# Nanobody variants at the surface of a Clostridiaceae DUF2508 protein

The target was a DUF2508 domain-containing protein from Clostridiaceae, and the sequence used may represent one domain of it. The binding site combined helical surfaces in its N-terminal portion with loop segments near its C-terminus. All structures and binding effects described here were computed, and experiments could give different results.

Target sequence: MNKNRILNILFENVKYTNEQREILDELERAKLEWKIASEYFEQVNEPELIDYAIYKEETAKAKFMHYLSKAKEKDIEIDYKYCLNRFSS

Starting nanobody (VHH): QVKLEESGGGLVQAGRSLRLSCAASEHISSLYSMGWFRQAPGKERESVAVILISIGALSYADSVKGRFTISRDNAKKTLYLQMNSLKPEDTAVYYCAAIRPSDPNKLSWGQGTQVTVSS

Structure prediction before any mutation:
Amino acid sequence: MNKNRILNILFENVKYTNEQREILDELERAKLEWKIASEYFEQVNEPELIDYAIYKEETAKAKFMHYLSKAKEKDIEIDYKYCLNRFSS
Amino acid sequence: QVKLEESGGGLVQAGRSLRLSCAASEHISSLYSMGWFRQAPGKERESVAVILISIGALSYADSVKGRFTISRDNAKKTLYLQMNSLKPEDTAVYYCAAIRPSDPNKLSWGQGTQVTVSS
């Protein structure tokens, strides 16, 4: 809730419900987690860590896709070109 | 502070279209959010359309839904507002705004571009 002041300024006339705001917060966190896991995978070179890196990335991606699905259910409009690119916005 | 420069305003007939541009001094991908605001004579400034940059979430004021589209071109560091089916009540000065994640208590504003819609 601590970034709600920024969101309130920006969303004064373009409102999200409390439920939508919670989904957006979780989606942002999940995208960041997916990015971090992908960066770890790209940097790992040790054979014994590759499977671990793959599972971490798959887990993060699944969480992201879960919250993306919830955003769609709750009518949050998303520009998927940017949303689905975990390395860039 | 992000420097923002709007362009594309003008005088148009109702029913016609305009596209506004906002050039940013920084890469859009480094920002928390960007948006378009407007201020009509005698009224308070109001948000029109907003993007949450990291996830690409879009939101619009009810009065412009279906007519206005916010978009961006990261390579050109430019935010757009496509305004279709313009109405006289859309007459206002349109402002671009941005927030950095590093300075979340401060909106950066452009100087504004006038849009006038005649009957």
């Amino acid at each position: 809730m601590n970034k709600n002041r920024i969101l309130n300024i920006l969303f004064e006339n373009v409102k999200y419900t409390n439920e939508q705001r919670e989904i957006l917060d979780e989606l942002e966190r999940a995208k960041l987690e997916w990015k971090i896991a992908s960066e770890y995978f790209e940097q790992v070179n040790e054979p014994e860590l590759i499977d671990y890196a793959i599972y971490k990335e798959e887990t993060a991606k699944a969480k992201f896709m879960h919250y993306l699905s919830k955003a769609k259910e709750k009518d949050i409009e998303i520009d998927y070109k940017y949303c689905l690119n975990r390395f860039s916005s | 502070q992000v420097k923002l420069e709007e362009s594309g305003g003008g005088l148009v007939q109702a029913g016609r279209s305009l596209r506004l541009s906002c050039a940013a001094s920084e890469h859009i991908s480094s920002l928390y959010s960007m948006g378009w605001f407007r201020q009509a004579p005698g009224k308070e400034r109001e948000s029109v359309a907003v993007i949450l940059i990291s996830i690409g979430a879009l939101s619009y004021a009810d009065s412009v839904k279906g007519r206005f589209t916010i978009s961006r071109d990261n390579a050109k560091k430019t935010l757009y507002l496509q305004m279709n089916s313009l109405k006289p009540e859309d007459t206002a000065v349109y402002y671009c705004a941005a927030i950095r994640p590093s300075d979340p208590n401060k909106l950066s504003w452009g100087q504004g571009t006038q849009v006038t819609v005649s009957s």

Residues are numbered sequentially along each chain, without an antibody numbering scheme. All changes were made in the nanobody, and target residues are identified as such. Each trial was built on and compared with the template, the best design up to that point.

Initially, CDR3 and Y32 of CDR1 lay against the target's N-terminal helix. CDR2 covered target F11 and the helical face from L24 to K31, and formed backbone hydrogen bonds with target Y16, E77 and D79. Framework R72 reached target Y82 and S89.

## Trial 1. I53L/L58I/S59G

The CDR2 changes I53L/L58I/S59G produced a large predicted loss, and the template was kept. I58 preserved the contacts of leucine with target Y16 and E77, while L53 lost a marginal contact with target S89. S59 had packed against target F11, V14 and Y16, whereas glycine made only a backbone hydrogen bond to Y16. Lost packing and a more flexible backbone may have contributed, although the changes were not separated.

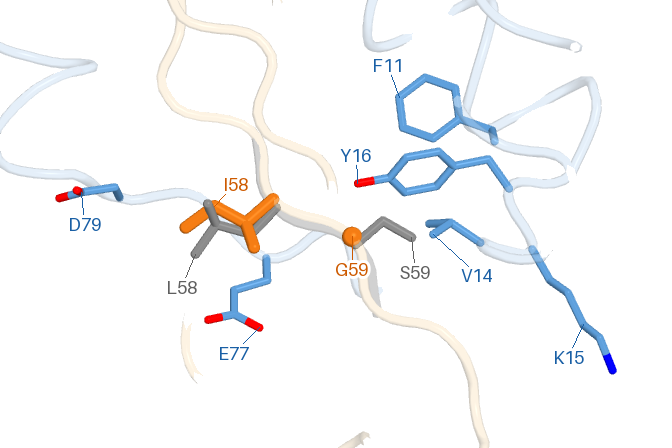
L58I and S59G near target F11, V14, Y16 and E77, with old side chains in gray, new ones in orange and target residues in blue. Only one of the repeated predictions is pictured each time, with dashes for its possible hydrogen bonds; the description keeps to bonds found in a majority of the models.

## Trial 2. L52V/I55W/I99Y

L52V/I55W/I99Y was predicted to impair binding severely and was discarded. In the template, L52 contacted target F11 and L24, I55 lay against target L24, L27, E28 and K31, and CDR3 residue I99 covered target I6 and L10. The variant could not be placed reliably, so poor fit of the aromatic rings or the shorter valine remains conjecture.

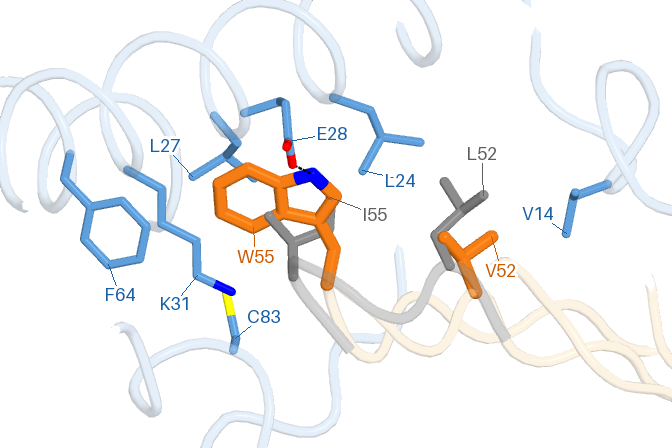
I55W and L52V with target L24, L27, E28 and K31.

## Trial 3. G56S

Predicted binding was improved by G56S, which gave a new template. This CDR2 position retained its backbone hydrogen bond with target D79, and the serine added packing against the same residue. Framework N74 also came into contact with target Y82. A small side chain plausibly filled available space and restrained the loop without disturbing the backbone pairing.

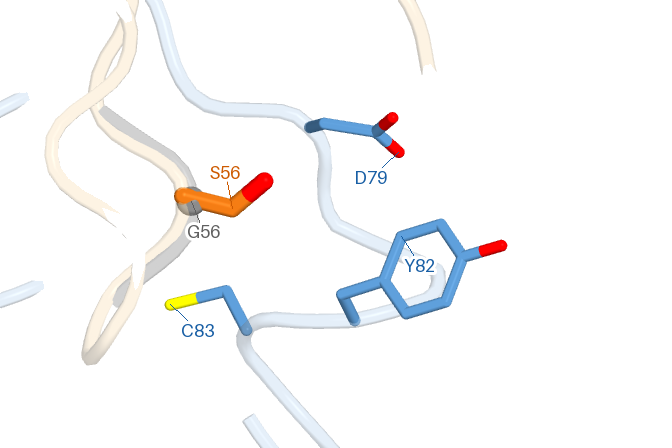
G56S beside target D79, Y82 and C83.

## Trial 4. S29T/I55R/S56V

S29T/I55R/S56V was predicted to be strongly deleterious and was not retained. S29 in CDR1 had touched target S89, I55 had packed on target L27, E28 and K31, and S56 had paired with target D79. No dependable binding mode emerged for the variant. Charge at the partly hydrophobic position 55 or branching at 56 could have interfered, but neither was tested alone.

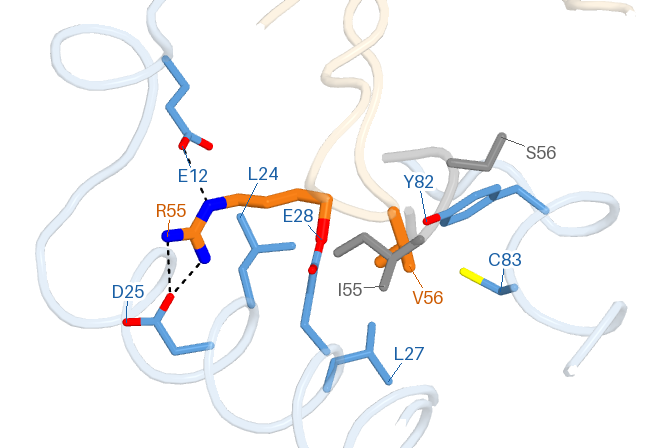
S56V and I55R with target L24, L27, E28, Y82 and C83.

## Trial 5. Y32R/L52R/L107A

Y32R/L52R/L107A gave a predicted gain and became the template. Y32 had only grazed target K3 and L7, whereas R32 formed a salt bridge with target E12. R52 exchanged leucine's packing on target L24 for salt bridges with target E12, D25 and E28. In CDR3, A107 gave up a faint contact with target L10.

The nanobody also shifted. Its S47 and S59 engaged target K15, while the contacts of S29, S47 and V50 with target S89, N13 and V14, respectively, were lost. Long, positively charged side chains suit this acidic cluster and offer a likely explanation, though no single change can be credited.

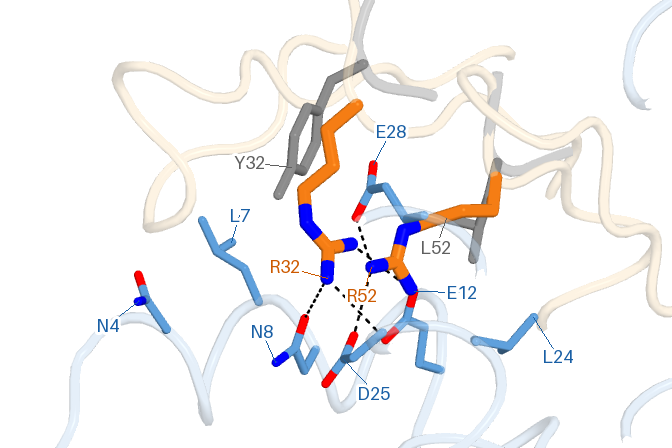
L52R and Y32R with target L7, E12, L24, D25 and E28.

## Trial 6. I55V

With I55V, predicted binding was reduced, so isoleucine stayed. Valine still packed on target L27 and E28 but no longer reached L24 or K31, and nanobody S59 lost contact with target K15. As the change removed just one methylene group, the result suggests that the full reach of isoleucine helped to cover this helical face.

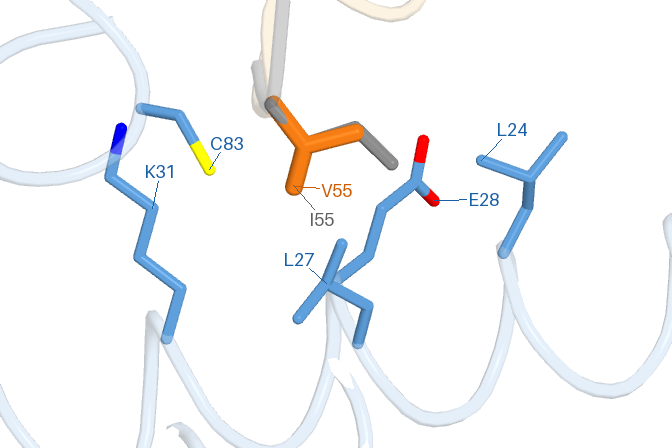
I55V against target L24, L27, E28 and K31.

## Trial 7. L31I/P104L/N105D

L31I/P104L/N105D was predicted to be beneficial and was carried forward. Position 31 made no stable target contact before or after. In CDR3, P104 and N105 had only skimmed the target's N-terminus. L104 now packed on target R5 and L7 and formed a backbone hydrogen bond with L7, while D105 made a salt bridge with target R5 and a hydrogen bond to the I6 backbone.

Nanobody R32, R52 and I99 also gained packing on target L7, L24 and I6, respectively. Replacing proline frees a backbone NH, and aspartate complements arginine, so the CDR3 changes may have anchored the loop together.

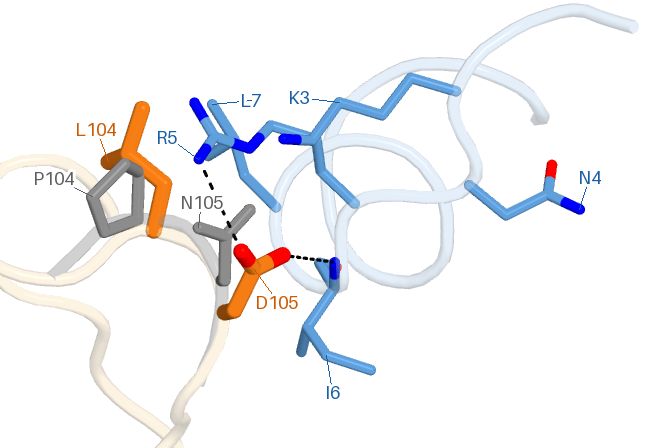
N105D and P104L alongside target N4, R5, I6 and L7.

## Trial 8. I99V/K106Y/A107I

The CDR3 changes I99V/K106Y/A107I led to a predicted loss, leaving the template in place. I107 packed on target I6, L10 and F11, much more extensively than alanine had. However, V99 lost target I6, Y106 found no steady partner, and L104 lost its packing on target R5 and its backbone bond with L7. The added hydrophobic contact apparently did not compensate for disturbing the rest of the loop.

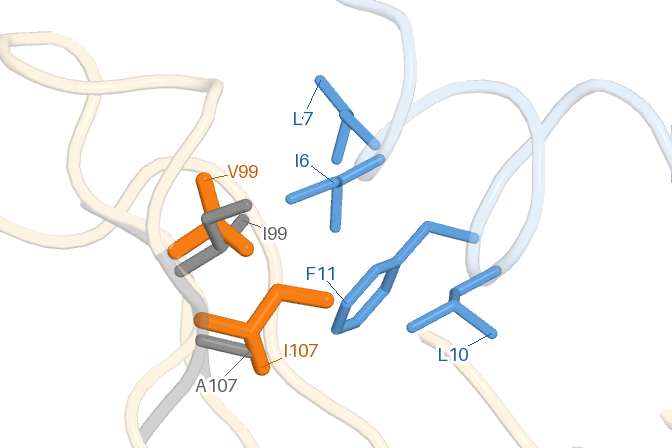
I99V and A107I with target I6, L7, L10 and F11.

## Trial 9. S33I/S54W/L104D

Predicted binding was sharply reduced by S33I/S54W/L104D, and the variant was dropped. I33 lost serine's packing on target F11. W54 kept the backbone bond to target K31 but traded its E28 contacts for packing on target F87. D104 lost all of leucine's interactions with target R5 and L7. A carboxylate is a poor partner for leucine, which may account for part of the loss.

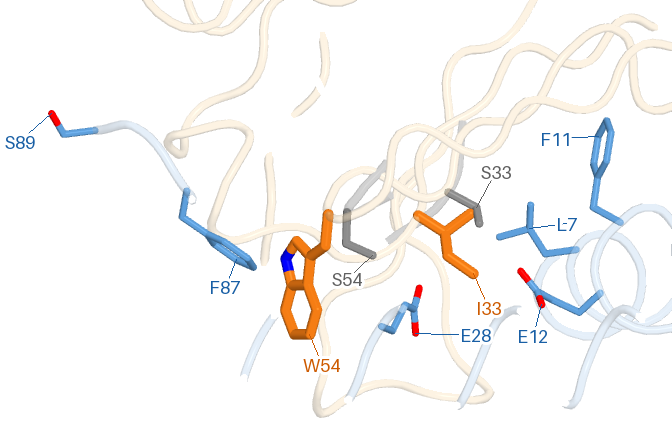
S54W and S33I with target F11, E12, E28 and F87.

## Trial 10. S33D/I55V/S59N

A large predicted loss followed S33D/I55V/S59N, which was set aside. D33 still touched target F11, but placed a charge beside its nonpolar ring. V55 again fell short of target L24, though it kept K31 this time. N59 packed on target V14 and Y16 in place of K15 and Y16, and nanobody S47 and V50 also lost target K15. The loss exceeded that of I55V alone, suggesting an additional cost from the other changes.

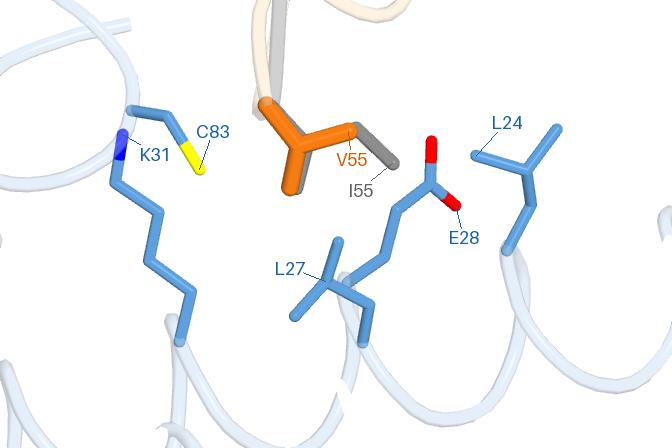
I55V with target L24, L27, E28 and K31.

## Trial 11. G35M/R52H/I53H

G35M/R52H/I53H was predicted to impair binding greatly, and the template stood. G35 had lain close to target F11, R52 had bridged the acidic cluster, and I53 had packed on target S89. The variant's orientation was uncertain. Histidine is shorter than arginine and mostly uncharged, so it would be unlikely to keep the salt bridges, and methionine may have been too bulky at 35.

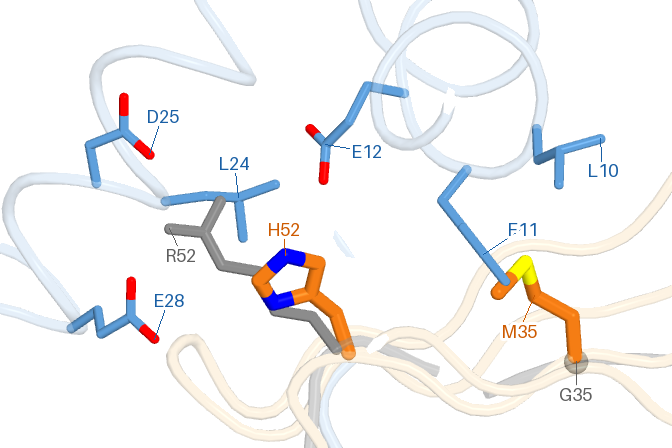
R52H and G35M, laid onto the template's pose, with target F11, E12, D25 and E28.

## Trial 12. M34Q/S59Q/D105L

For M34Q/S59Q/D105L, predicted binding fell substantially, and none of the changes was kept. Q34 remained at the margin of target F11, and Q59 preserved packing on target K15 and Y16. L105 still touched target R5 and gained a backbone bond to N4, but lost the R5 salt bridge and the hydrogen bond to I6. Removing the carboxylate is one plausible cause. Position 34 usually faces the nanobody core, where glutamine could also have been costly.

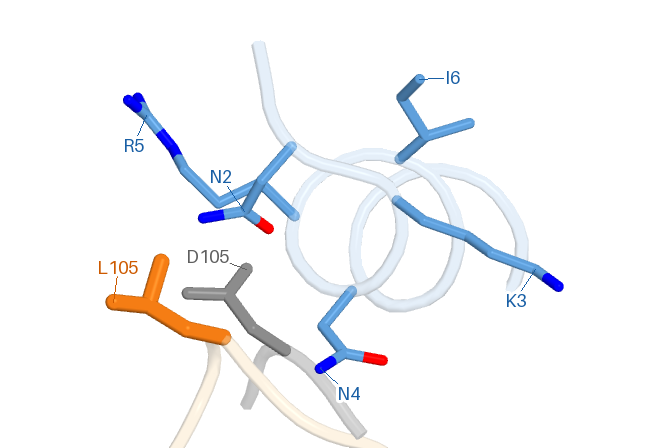
D105L near target N4, R5 and I6.

## Trial 13. V50T/S54A/K106H

V50T/S54A/K106H was predicted to be neutral and did not replace the template. T50 kept target F11 but lost K15, and H106, like lysine, only brushed target I6. A54 lost the hydrogen bond to target E28 while retaining packing there and the backbone bond to K31. The serine hydroxyl therefore appeared dispensable.

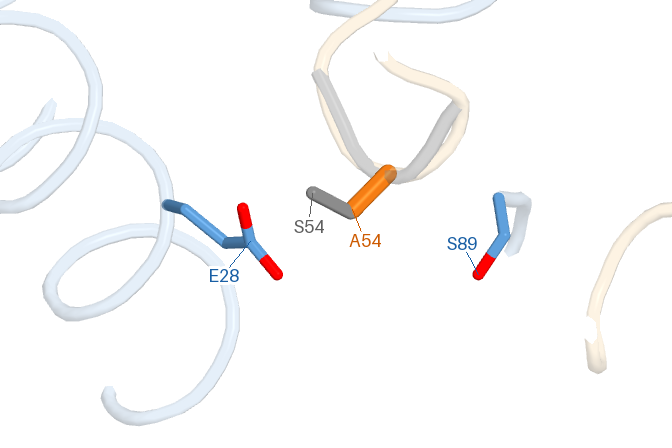
S54A with target E28 and S89.

## Trial 14. R52H/I55L/L58P

R52H/I55L/L58P brought a large predicted loss and was rejected. It altered the CDR2 residues that had engaged the target's acidic cluster, its L24–K31 face, and Y16 and E77. No reliable complex was obtained. Besides the likely loss of salt bridges at 52, proline lacks a backbone NH and could have disrupted the hydrogen bonding of position 58.

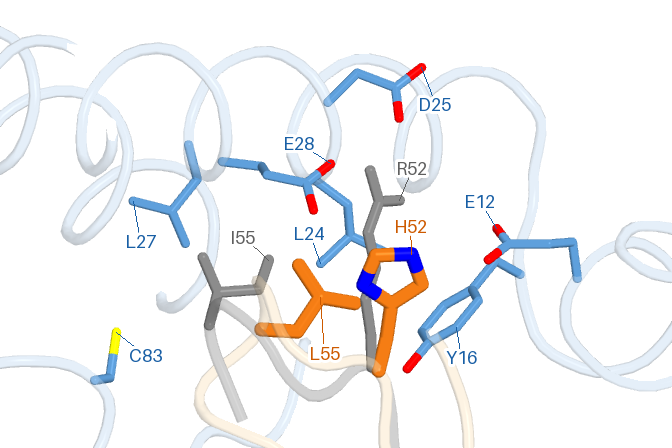
I55L and R52H, superimposed on the template's pose, with target E12, L24, D25, L27 and E28.

## Trial 15. S54L

Predicted binding was essentially unchanged by S54L, and serine was retained. Leucine gave up the hydrogen bond to target E28, packed on E28, K31 and S89, and kept the backbone bond to K31. Nanobody R32 gained a salt bridge with target E28, while I53 lost target S89. Together with the alanine variant, this suggested some latitude in the side chain at 54.

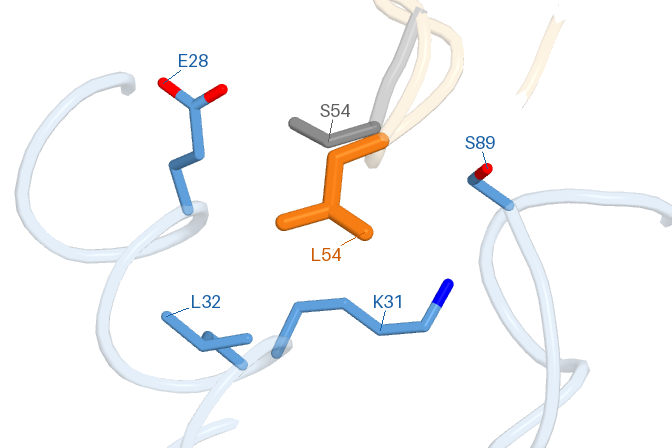
S54L with target E28, K31, L32 and S89.

## Trial 16. I53F/I55L/A57S

I53F/I55L/A57S was predicted to be highly deleterious and was not adopted. F53 made weaker contact with target S89 than isoleucine had, L55 kept target L24, L27 and E28 but lost K31, and position 57 remained only lightly engaged. Framework R72 and N74 lost hydrogen bonds to target Y82 and S89, respectively, although R32 gained salt bridges with target D25 and E28. Altered CDR2 shape may have loosened the neighboring framework contacts.

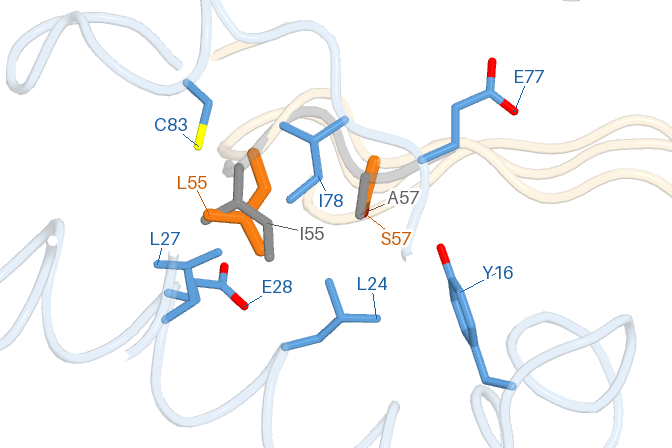
I55L and A57S with target Y16, L24, L27, E28, E77 and I78.

## Trial 17. S29A/S33R/G35N

The CDR1 changes S29A/S33R/G35N caused a large predicted loss and were discarded. S29 had been peripheral, near target S89, while S33 packed on target F11 and G35 lay at its edge. The variant had no well-defined placement. Larger polar side chains may have crowded the phenylalanine, but there were no contacts from which to confirm this.

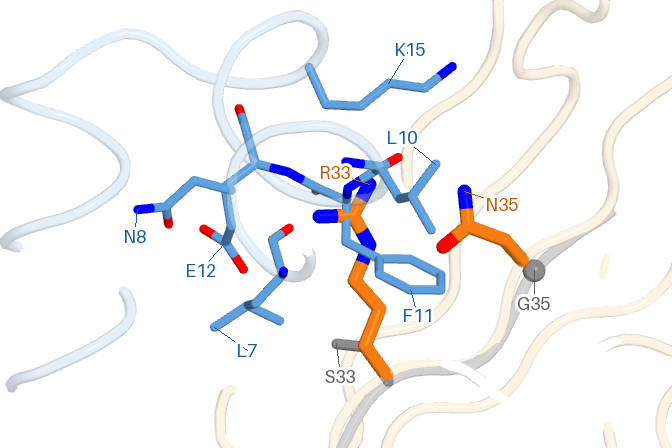
S33R and G35N, overlaid on the template's pose, with target L7, L10, F11, E12 and K15.

## Final design and preferences of the target

The best design came from trial 7 and combined G56S, Y32R/L52R/L107A and L31I/P104L/N105D. Its predicted binding was greatly improved over the starting nanobody, and its interface was modelled with confidence.

Final nanobody: QVKLEESGGGLVQAGRSLRLSCAASEHISSIRSMGWFRQAPGKERESVAVIRISISALSYADSVKGRFTISRDNAKKTLYLQMNSLKPEDTAVYYCAAIRPSDLDKASWGQGTQVTVSS

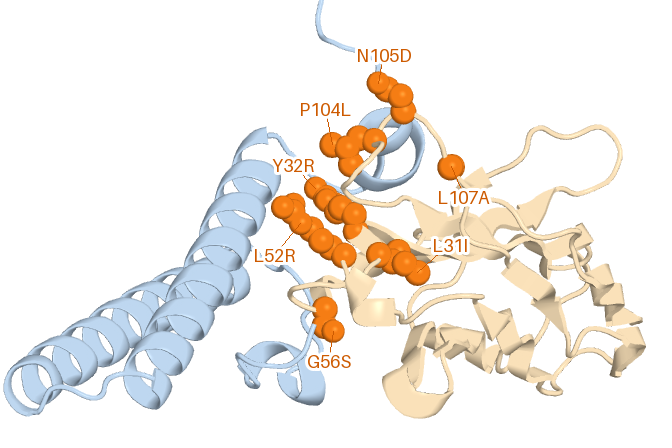
The final complex, with the target in pale blue, the nanobody in pale orange and side chains that differ from the start as orange spheres.

The predictions favored arginines at nanobody positions 32 and 52, facing the acidic cluster of target E12, D25 and E28. In CDR3, they favored hydrophobic L104 against target L7 and acidic D105 against target R5. Both pairs were introduced in combined changes, so individual contributions remain inferred. Nanobody F37, V50, I99 and W109 supplied nonpolar cover for target I6, L7, L10 and F11.

In CDR2, single changes supported isoleucine over valine at 55, across target L24, L27, E28 and K31, and serine over glycine at 56, beside target D79. The favored design also kept the backbone bonds of L58 to target Y16 and E77, S59 against target K15 and Y16, and framework R72 and N74 against target Y82 and S89. Position 54 tolerated alanine or leucine without a predicted gain.

The predictions argued against shortening I55. Less directly, because these changes came in combinations, they also disfavored other replacements at 55 and 59, histidine at 52, proline at 58, aspartate at 104, leucine at 105, and larger or charged side chains at 33 and 35 beside target F11.